Researcher: A tyrosine flanked by lysines stands out on one helix of our target, an XRE family transcriptional regulator from Bacillaceae. The binder is an antibody Fv.

Target sequence: MRELNLDDLLELADEEDKLLNKKLKISKIIYETMKERNLSMKKVADQIEGIGSANISRIVHGENYKINALLKVLELLDLELEVVSKKVEK

Starting design: VH: EVQLVESGGGLVQPGGSLRLSCAASEFSLSLYDMSWVRQAPGKGLEWVSVIDTEGNTAYADSVKGRFTISRDNSKNTLYLQMNSLRAEDTGVYYCARVWLGTLQYWGQGTLVTVSS VL: DIQMTQSPSSLSASVGDRVTITCQASQDIGTDLNWYQQKPGKAPKLLIFDYKNLQTGVPSRFSASGSGTDFTFTISSLQPEDIATYYCHQHHTVHTTFGQGTRLEIK

In silico complex, binder last:
Amino acid sequence: MRELNLDDLLELADEEDKLLNKKLKISKIIYETMKERNLSMKKVADQIEGIGSANISRIVHGENYKINALLKVLELLDLELEVVSKKVEK
Amino acid sequence: EVQLVESGGGLVQPGGSLRLSCAASEFSLSLYDMSWVRQAPGKGLEWVSVIDTEGNTAYADSVKGRFTISRDNSKNTLYLQMNSLRAEDTGVYYCARVWLGTLQYWGQGTLVTVSS
Amino acid sequence: DIQMTQSPSSLSASVGDRVTITCQASQDIGTDLNWYQQKPGKAPKLLIFDYKNLQTGVPSRFSASGSGTDFTFTISSLQPEDIATYYCHQHHTVHTTFGQGTRLEIK
């Protein structure tokens, strides 16, 4: 069994930061849209069956949430998720 | 859990300098705006400074030109360099993590006393 | 800078009472208003952000309302552990400001 060295630990931490950074960008867009529409986390949750305020809080704070919860919130807010390929540069 | 630990406070004479540190753990300091807030003994909270994720800074008028906020992302540490200290700068200094305009998490503070 | 005025400066109430604290901004700040609790000898703690969103783990007896310049913070049934000073906080501008605080005591 291979032990992790310092470089491996630093790389793992860096990848978690990159993941969190992406979630925080999504969180900011969602939250700013909620504010523009005068929607609290509770009011958003009340309008989506099966979604509680805790789910909205996790999305707003970049925590772990199910993709289905995110997609339901995006639909309520008239937001769209688009997945694009990273270009391979020559 | 998110933790912020301030240090570097102490007793200093008017006109002196101190450098405060705020060590962050359980999150990367580079991903959030960070702020300093102070509280004079028996008084309310007063915002001091903020640094955003791009390194832009802002200061309360009472400290502008004398205080400098900075951070070292490699050490996950926020700093406040305080120069030309005055008696009215006496207080407990808190660092805080900023998200969506809120001061989500606060340290426990470090006391700065400016007295002859 | 935007001035934030809290009322009252202090109050005493009994366990179970409804407590109301108000905060007035010197100009329209929309909904950019937070509430913090500071227990004696401790750092402040976020309770409510953008006037109506309850921070995770905060009991439902805490609530807030208002917009523009006039904001209200309410504890529906005061508990012994709610002894603290409460601050409102505007973040409408980069030069964010706090109210002067409201010290709450139990009779």
């Amino acid at each position: 069994m291979r032990e992790l060295n310092l470089d491996d630990l630093l790389e793992l931490a860096d990848e978690e930061d990159k993941l969190l950074n992406k979630k925080l960008k999504i969180s900011k867009i969602i939250y700013e849209t909620m504010k523009e529409r005068n929607l609290s986390m509770k009011k958003v949750a009340d309008q989506i069956e099966g979604i509680g305020s805790a789910n909205i809080s996790r999305i707003v704070h970049g925590e772990n949430y199910k993709i289905n919860a995110l997609l339901k919130v995006l639909e309520l807010l008239d937001l769209e998720l688009e997945v694009v390929s990273k270009k391979v540069e020559k | 859990e998110v933790q912020l630990v301030e240090s570097g406070g102490g007793l200093v004479q008017p006109g002196g300098s101190l450098r405060l540190s705020c060590a962050a753990s359980e999150f990367s300091l580079s991903l959030y705006d960070m702020s300093w807030v102070r509280q004079a003994p028996g008084k309310g909270l007063e915002w001091v400074s903020v640094i955003d994720t791009e390194g832009n800074t802002a200061y309360a008028d009472s400290v502008k030109g004398r205080f400098t906020i900075s951070r070292d992302n490699s050490k996950n540490t926020l700093y406040l360099q305080m120069n030309s200290l005055r008696a009215e700068d006496t207080g407990v200094y808190y660092c805080a993590r900023v998200w969506l305009g809120t001061l989500q998490y606060w340290g426990q503070g470090t006391l700065v006393t400016v007295s002859s | 800078d935007i001035q934030m005025t809290q009322s009252p400066s202090s109050l005493s109430a009994s366990v179970g009472d409804r407590v109301t604290i108000t905060c007035q901004a010197s100009q329209d700040i929309g909904t950019d208003l937070n509430w913090y609790q500071q227990k004696p000898g401790k750092a402040p703690k976020l309770l409510i952000f953008d006037y109506k969103n309850l921070q995770t783990g905060v009991p439902s007896r805490f609530s807030a309302s208002g917009s523009g310049t006039d904001f209200t913070f309410t504890i529906s049934s005061l508990q012994p552990e709610d002894i603290a000073t409460y601050y409102c906080h505007q973040h409408h501008t980069v030069h964010t400001t706090f109210g002067q605080g409201t010290r709450l005591e139990i009779k």

Modeller: Every structure and binding outcome here is a computer prediction, not a measurement. Binder residues carry HC or LC, for heavy or light chain, and are numbered sequentially along each. Unprefixed residues, like that tyrosine, Tyr31, belong to the target.

Researcher: What happens with HC L31Q and LC H91D?

Modeller: A large predicted loss, with no reliable pose. In the starting design, HC Leu31 in CDR-H1 rests against Asp17, Leu20 and Asn21, while LC His91 in CDR-L3 grazes Lys35. Polar glutamine may suit that packing poorly, but either substitution could be responsible.

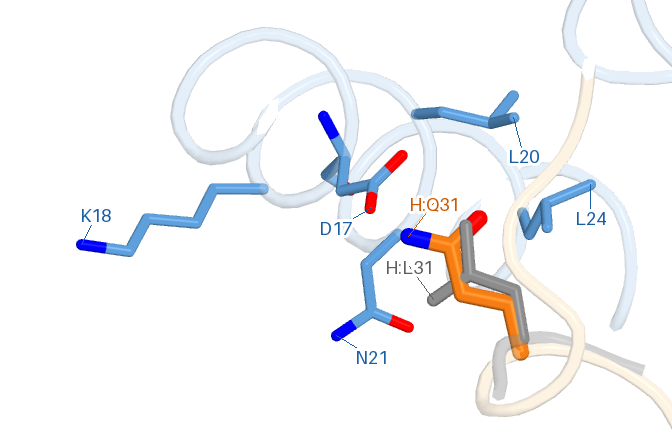
HC L31Q overlaid on the earlier pose near Asp17, Leu20 and Asn21, with the old side chain gray, the new orange and target residues blue. These views use one predicted model apiece and draw its polar contacts as dashes; only those that persist from model to model count as bonds in the text.

Researcher: And LC L54V, in CDR-L2?

Modeller: The modelled interface is essentially unchanged. Leucine and valine both just brush Met41, so shortening the side chain probably costs little. The starting design remains the current lead.

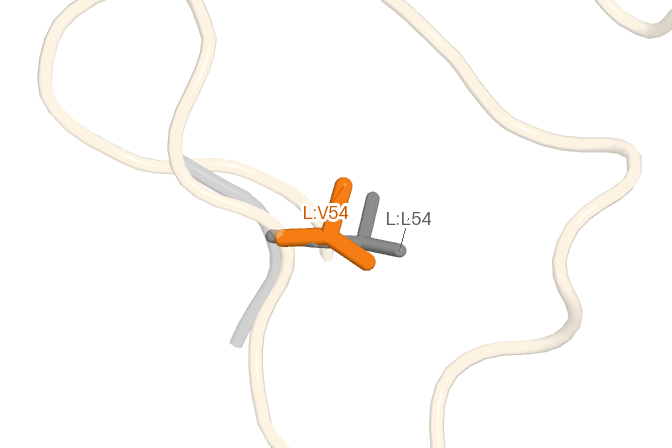
LC L54V, with no target residue close enough to draw.

Researcher: How about HC L31I with LC F49I?

Modeller: The pair is far less likely to bind, by the model, and its placement is uncertain. The framework residue LC Phe49 lay against Tyr31 and Met41. Isoleucine stays hydrophobic, but may reproduce neither that flat ring nor the shape of HC Leu31.

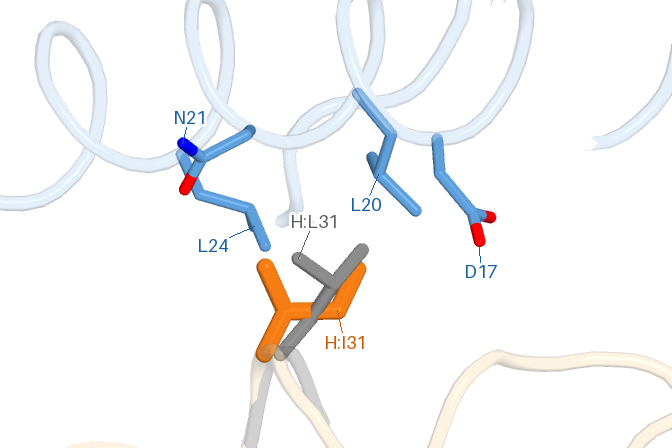
HC L31I overlaid on the earlier pose, beside Asp17, Leu20, Asn21 and Leu24.

Researcher: What does LC D32Y/N53S do?

Modeller: The modelled interface deteriorates sharply, leaving no trustworthy pose. LC Asp32 in CDR-L1 formed a salt bridge with Lys35. LC Asn53 in CDR-L2 hydrogen-bonded to Tyr31 and the Met41 backbone. Tyrosine lacks the charge, and serine may be too short to bridge both partners.

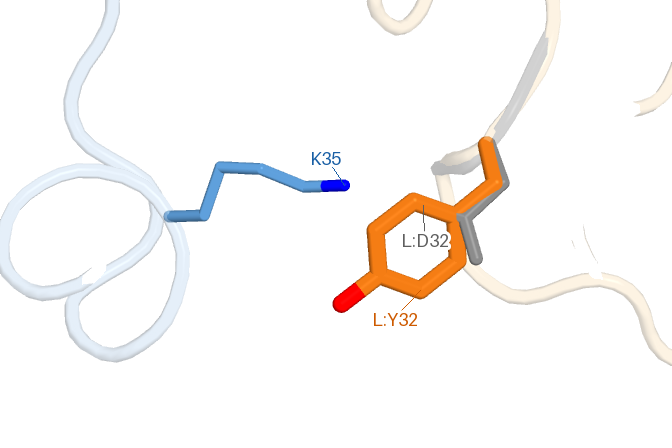
LC D32Y overlaid on the earlier pose, near Lys35.

Researcher: And HC L100P/Q104N, in CDR-H3?

Modeller: It is computed to be strongly unfavorable, without a dependable pose. HC Leu100 nestled against Lys28 and Tyr31, whereas HC Gln104 only skimmed His61. Proline could sacrifice packing and distort the loop, though its effect isn't isolated.

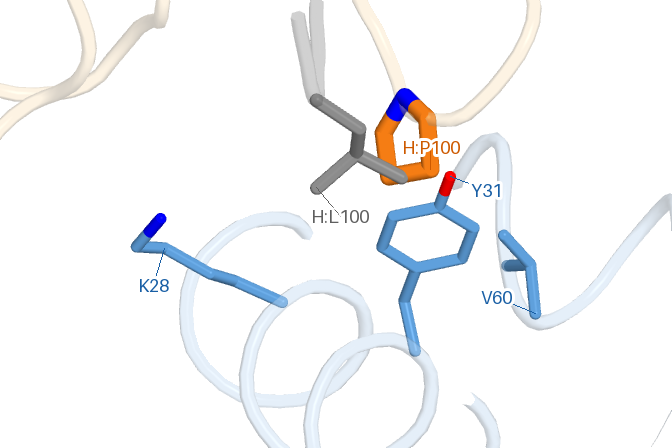
HC L100P with Lys28, Tyr31 and Val60.

Researcher: What about HC S30K, in CDR-H1?

Modeller: A predicted gain. The serine had no lasting contact, whereas lysine lies against Asp17 and forms a salt bridge with it. A long, positive side chain seems to suit this acidic stretch of helix. This becomes the current lead.

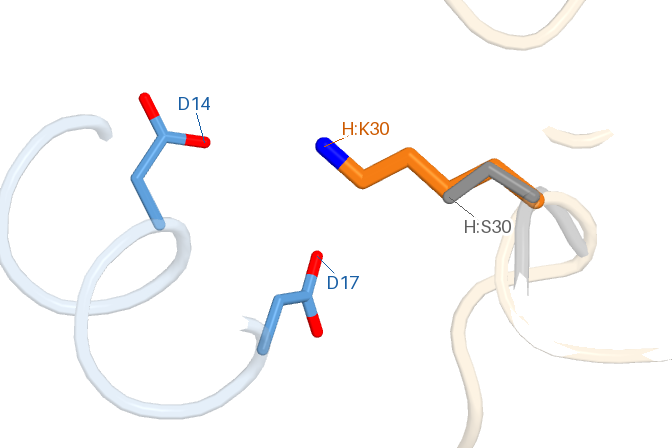
HC S30K with Asp14 and Asp17.

Researcher: How does LC D32Q/N53M fare?

Modeller: Binding becomes much less likely, by the model, and no pose is convincing. Glutamine cannot form a salt bridge with Lys35, and methionine lacks the amide that bonded to Tyr31 and Met41. Since these positions again change together, their contributions remain entangled.

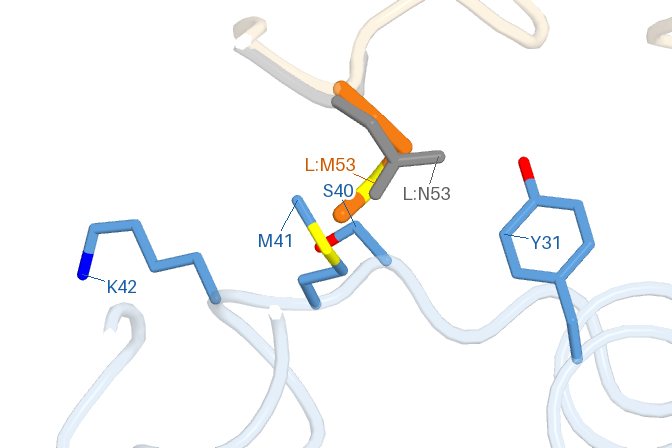
LC N53M overlaid on the earlier pose, near Tyr31, Ser40, Met41 and Lys42.

Researcher: And LC G30R/K52E?

Modeller: The modelled interface improves. LC Lys52 in CDR-L2 hardly reached Ser40; glutamate packs against it, hydrogen-bonds to it and forms a salt bridge with Lys43. The swap may also relieve repulsion between lysines. LC Arg30, like the glycine, makes no steady contact, but I can't exclude a contribution. Both substitutions join the current lead.

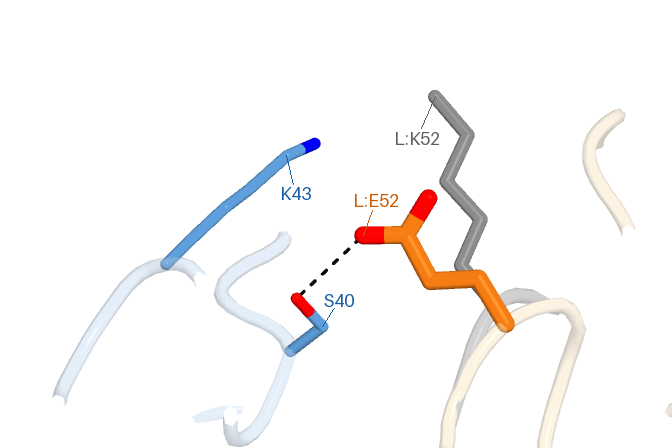
LC K52E with Ser40 and Lys43.

Researcher: What comes of HC K30R with LC Y51H?

Modeller: Neither a predicted gain nor a loss. The arginine pairs with Asp14 in place of Asp17, suggesting that either acid can serve. LC His51, like the tyrosine, only skims the loop around Ser40. Other contacts reshuffle, and the current lead stays.

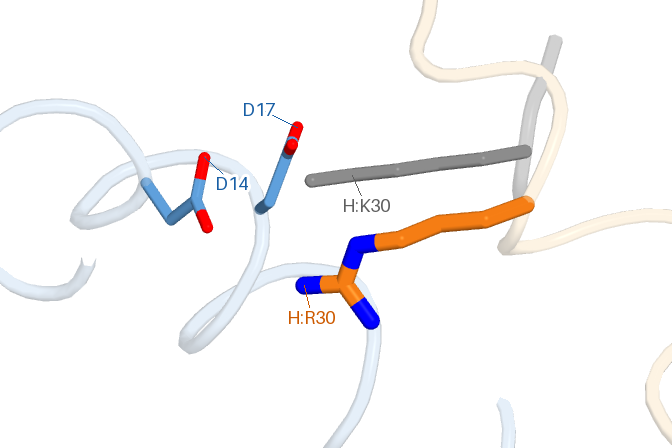
HC K30R with Asp14 and Asp17.

Researcher: Does HC W99E, in CDR-H3, change anything?

Modeller: It is computed to be unfavorable. Tryptophan packed against Leu24 and hydrogen-bonded to the Val60 backbone. Glutamate does neither and rests on His61. HC Leu100 picks up Val60 and His61, apparently without making up for the missing ring.

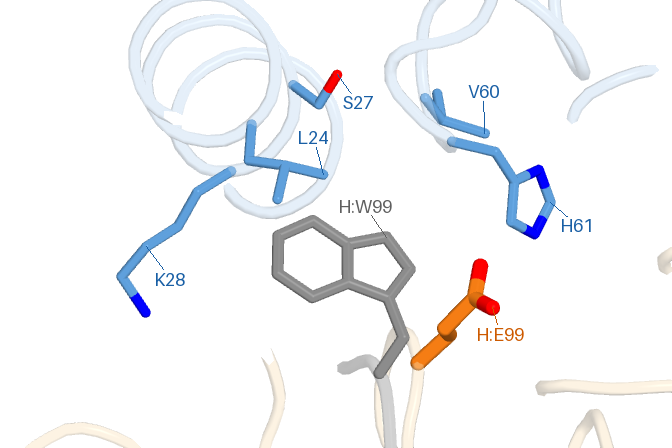
HC W99E with Leu24, Ser27, Lys28, Val60 and His61.

Researcher: And HC Q104F?

Modeller: That design is more likely to bind, by the model. Where glutamine scarcely met His61, phenylalanine packs against it, plausibly because its ring offers a broad, flat surface. This comes despite LC Phe49 losing contact with His61 and LC Thr56 losing its hydrogen bond to Ser57. It becomes the current lead.

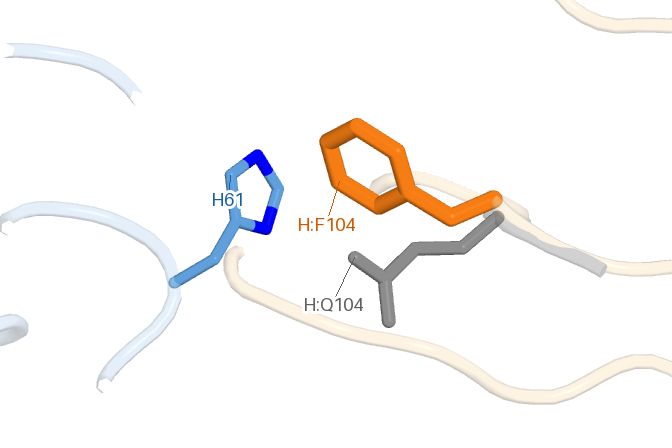
HC Q104F with His61.

Researcher: What about HC W99L?

Modeller: The modelled interface deteriorates. Like glutamate, leucine settles on His61 and gives up Leu24 and the Val60 backbone, although LC Thr56 regains Ser57. Hydrophobicity alone seems insufficient: tryptophan also supplies reach and a ring NH to donate a hydrogen bond.

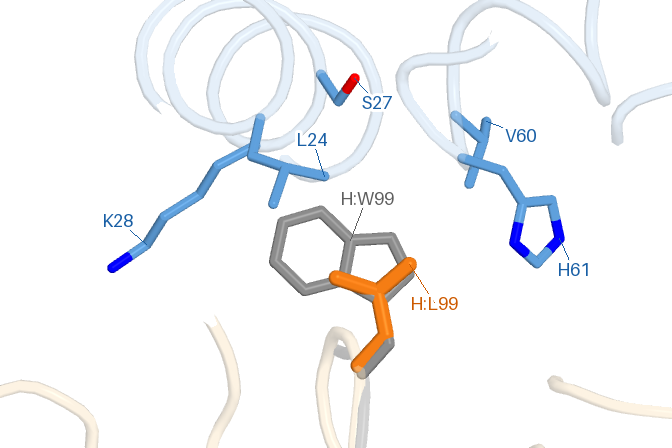
HC W99L with Leu24, Ser27, Lys28, Val60 and His61.

Researcher: And LC E52Q?

Modeller: It is computed to be about neutral, so the current lead keeps glutamate. Glutamine only brushes Ser40 and Lys43, and LC Tyr51 loses its hydrogen bond to Lys43. The salt bridge therefore looks dispensable. The earlier gain may instead reflect removing the lysine or adding LC Arg30.

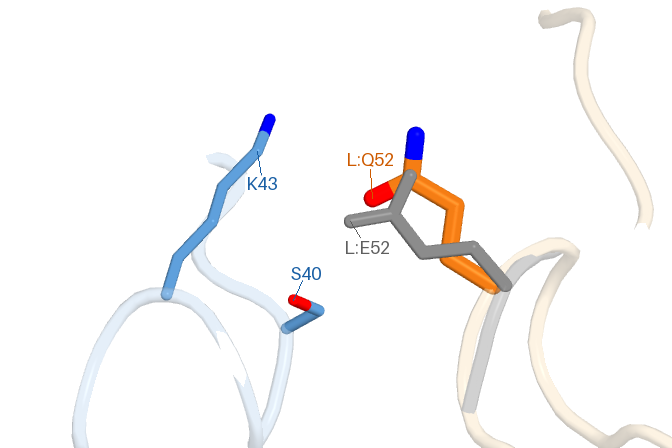
LC E52Q with Ser40 and Lys43.

Researcher: What does LC H91Y do?

Modeller: It brings a large predicted loss. Histidine grazed Lys35, and tyrosine grazes Lys35 and Tyr31, so the contacts don't explain the result. They do show how a residue with little direct contact can matter in the prediction.

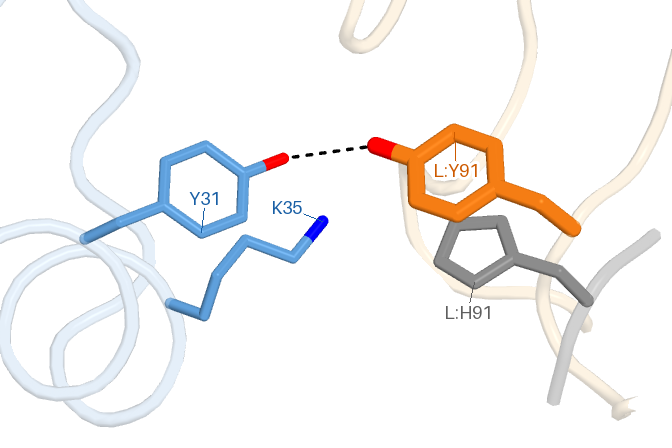
LC H91Y with Tyr31 and Lys35.

Researcher: How about HC S28T/L100Y?

Modeller: The pair is less likely to bind, by the model. Threonine in CDR-H1 keeps the serine's hydrogen bond to Asp17 and adds packing, but HC Lys30 loses its salt bridge there. HC Tyr100 keeps Tyr31 while trading Lys28 for Glu32. Either shift could account for the decline.

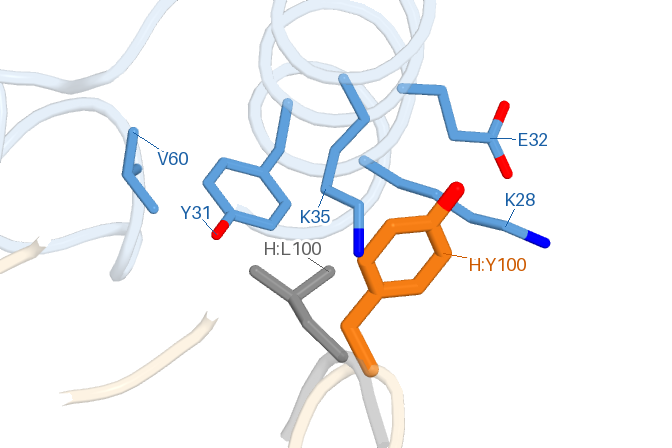
HC L100Y with Lys28, Tyr31, Glu32 and Lys35.

Researcher: And HC Y32R with LC D50F?

Modeller: The modelled interface deteriorates greatly. HC Tyr32 in CDR-H1 leaned on Leu24, which arginine hardly reaches. LC Asp50 in CDR-L2 hydrogen-bonded to Tyr31 and formed a salt bridge with Lys35. Phenylalanine packs against both, plus Met34 and Ser40, but makes neither polar bond, and LC Phe49 loses Tyr31. The extra packing apparently cannot offset these combined losses.

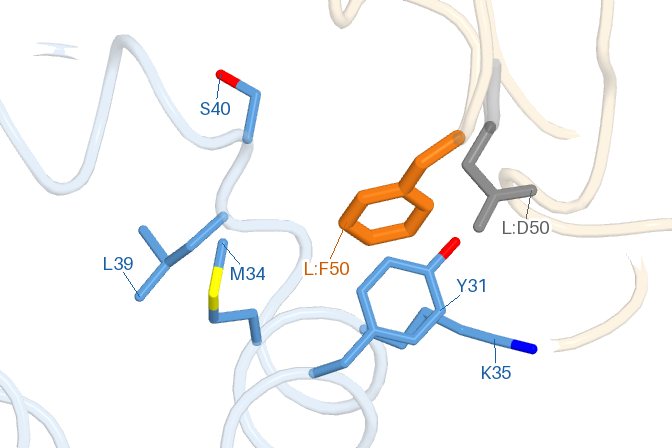
LC D50F with Tyr31, Met34, Lys35 and Ser40.

Researcher: Which design comes out best overall?

Modeller: The one carrying HC S30K/Q104F and LC G30R/K52E. It shows a large predicted gain over the start, with a confidently modelled interface.

Final design: VH: EVQLVESGGGLVQPGGSLRLSCAASEFSLKLYDMSWVRQAPGKGLEWVSVIDTEGNTAYADSVKGRFTISRDNSKNTLYLQMNSLRAEDTGVYYCARVWLGTLFYWGQGTLVTVSS VL: DIQMTQSPSSLSASVGDRVTITCQASQDIRTDLNWYQQKPGKAPKLLIFDYENLQTGVPSRFSASGSGTDFTFTISSLQPEDIATYYCHQHHTVHTTFGQGTRLEIK

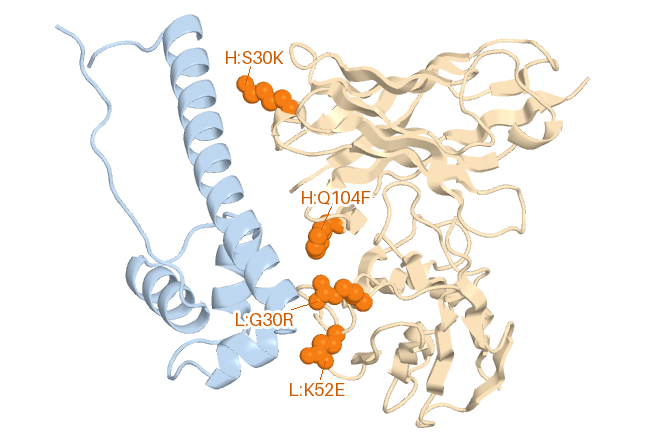
The final complex, with the target pale blue, the binder pale orange and side chains that differ from the start as orange spheres.

Researcher: So what does this target want from a binder?

Modeller: On the heavy chain, the predictions favor a long, positive side chain at HC 30 for Asp14 or Asp17, tryptophan at HC 99 for Leu24 and the Val60 backbone, and phenylalanine at HC 104 against His61.

They also favor keeping HC Leu31, HC Tyr32, HC Leu100 and LC Phe49 for packing, LC Asp32 and LC Asp50 for Lys35, and LC Asn53 for Tyr31 and Met41. Those positions changed only in paired substitutions, so their individual importance is less certain. LC 52 accepts glutamate or glutamine, and LC 54 leucine or valine.

The predictions argue against glutamate or leucine at HC 99, tyrosine at LC 91 and, more tentatively, trading the polar bonds around Tyr31 and Lys35 for hydrophobic bulk.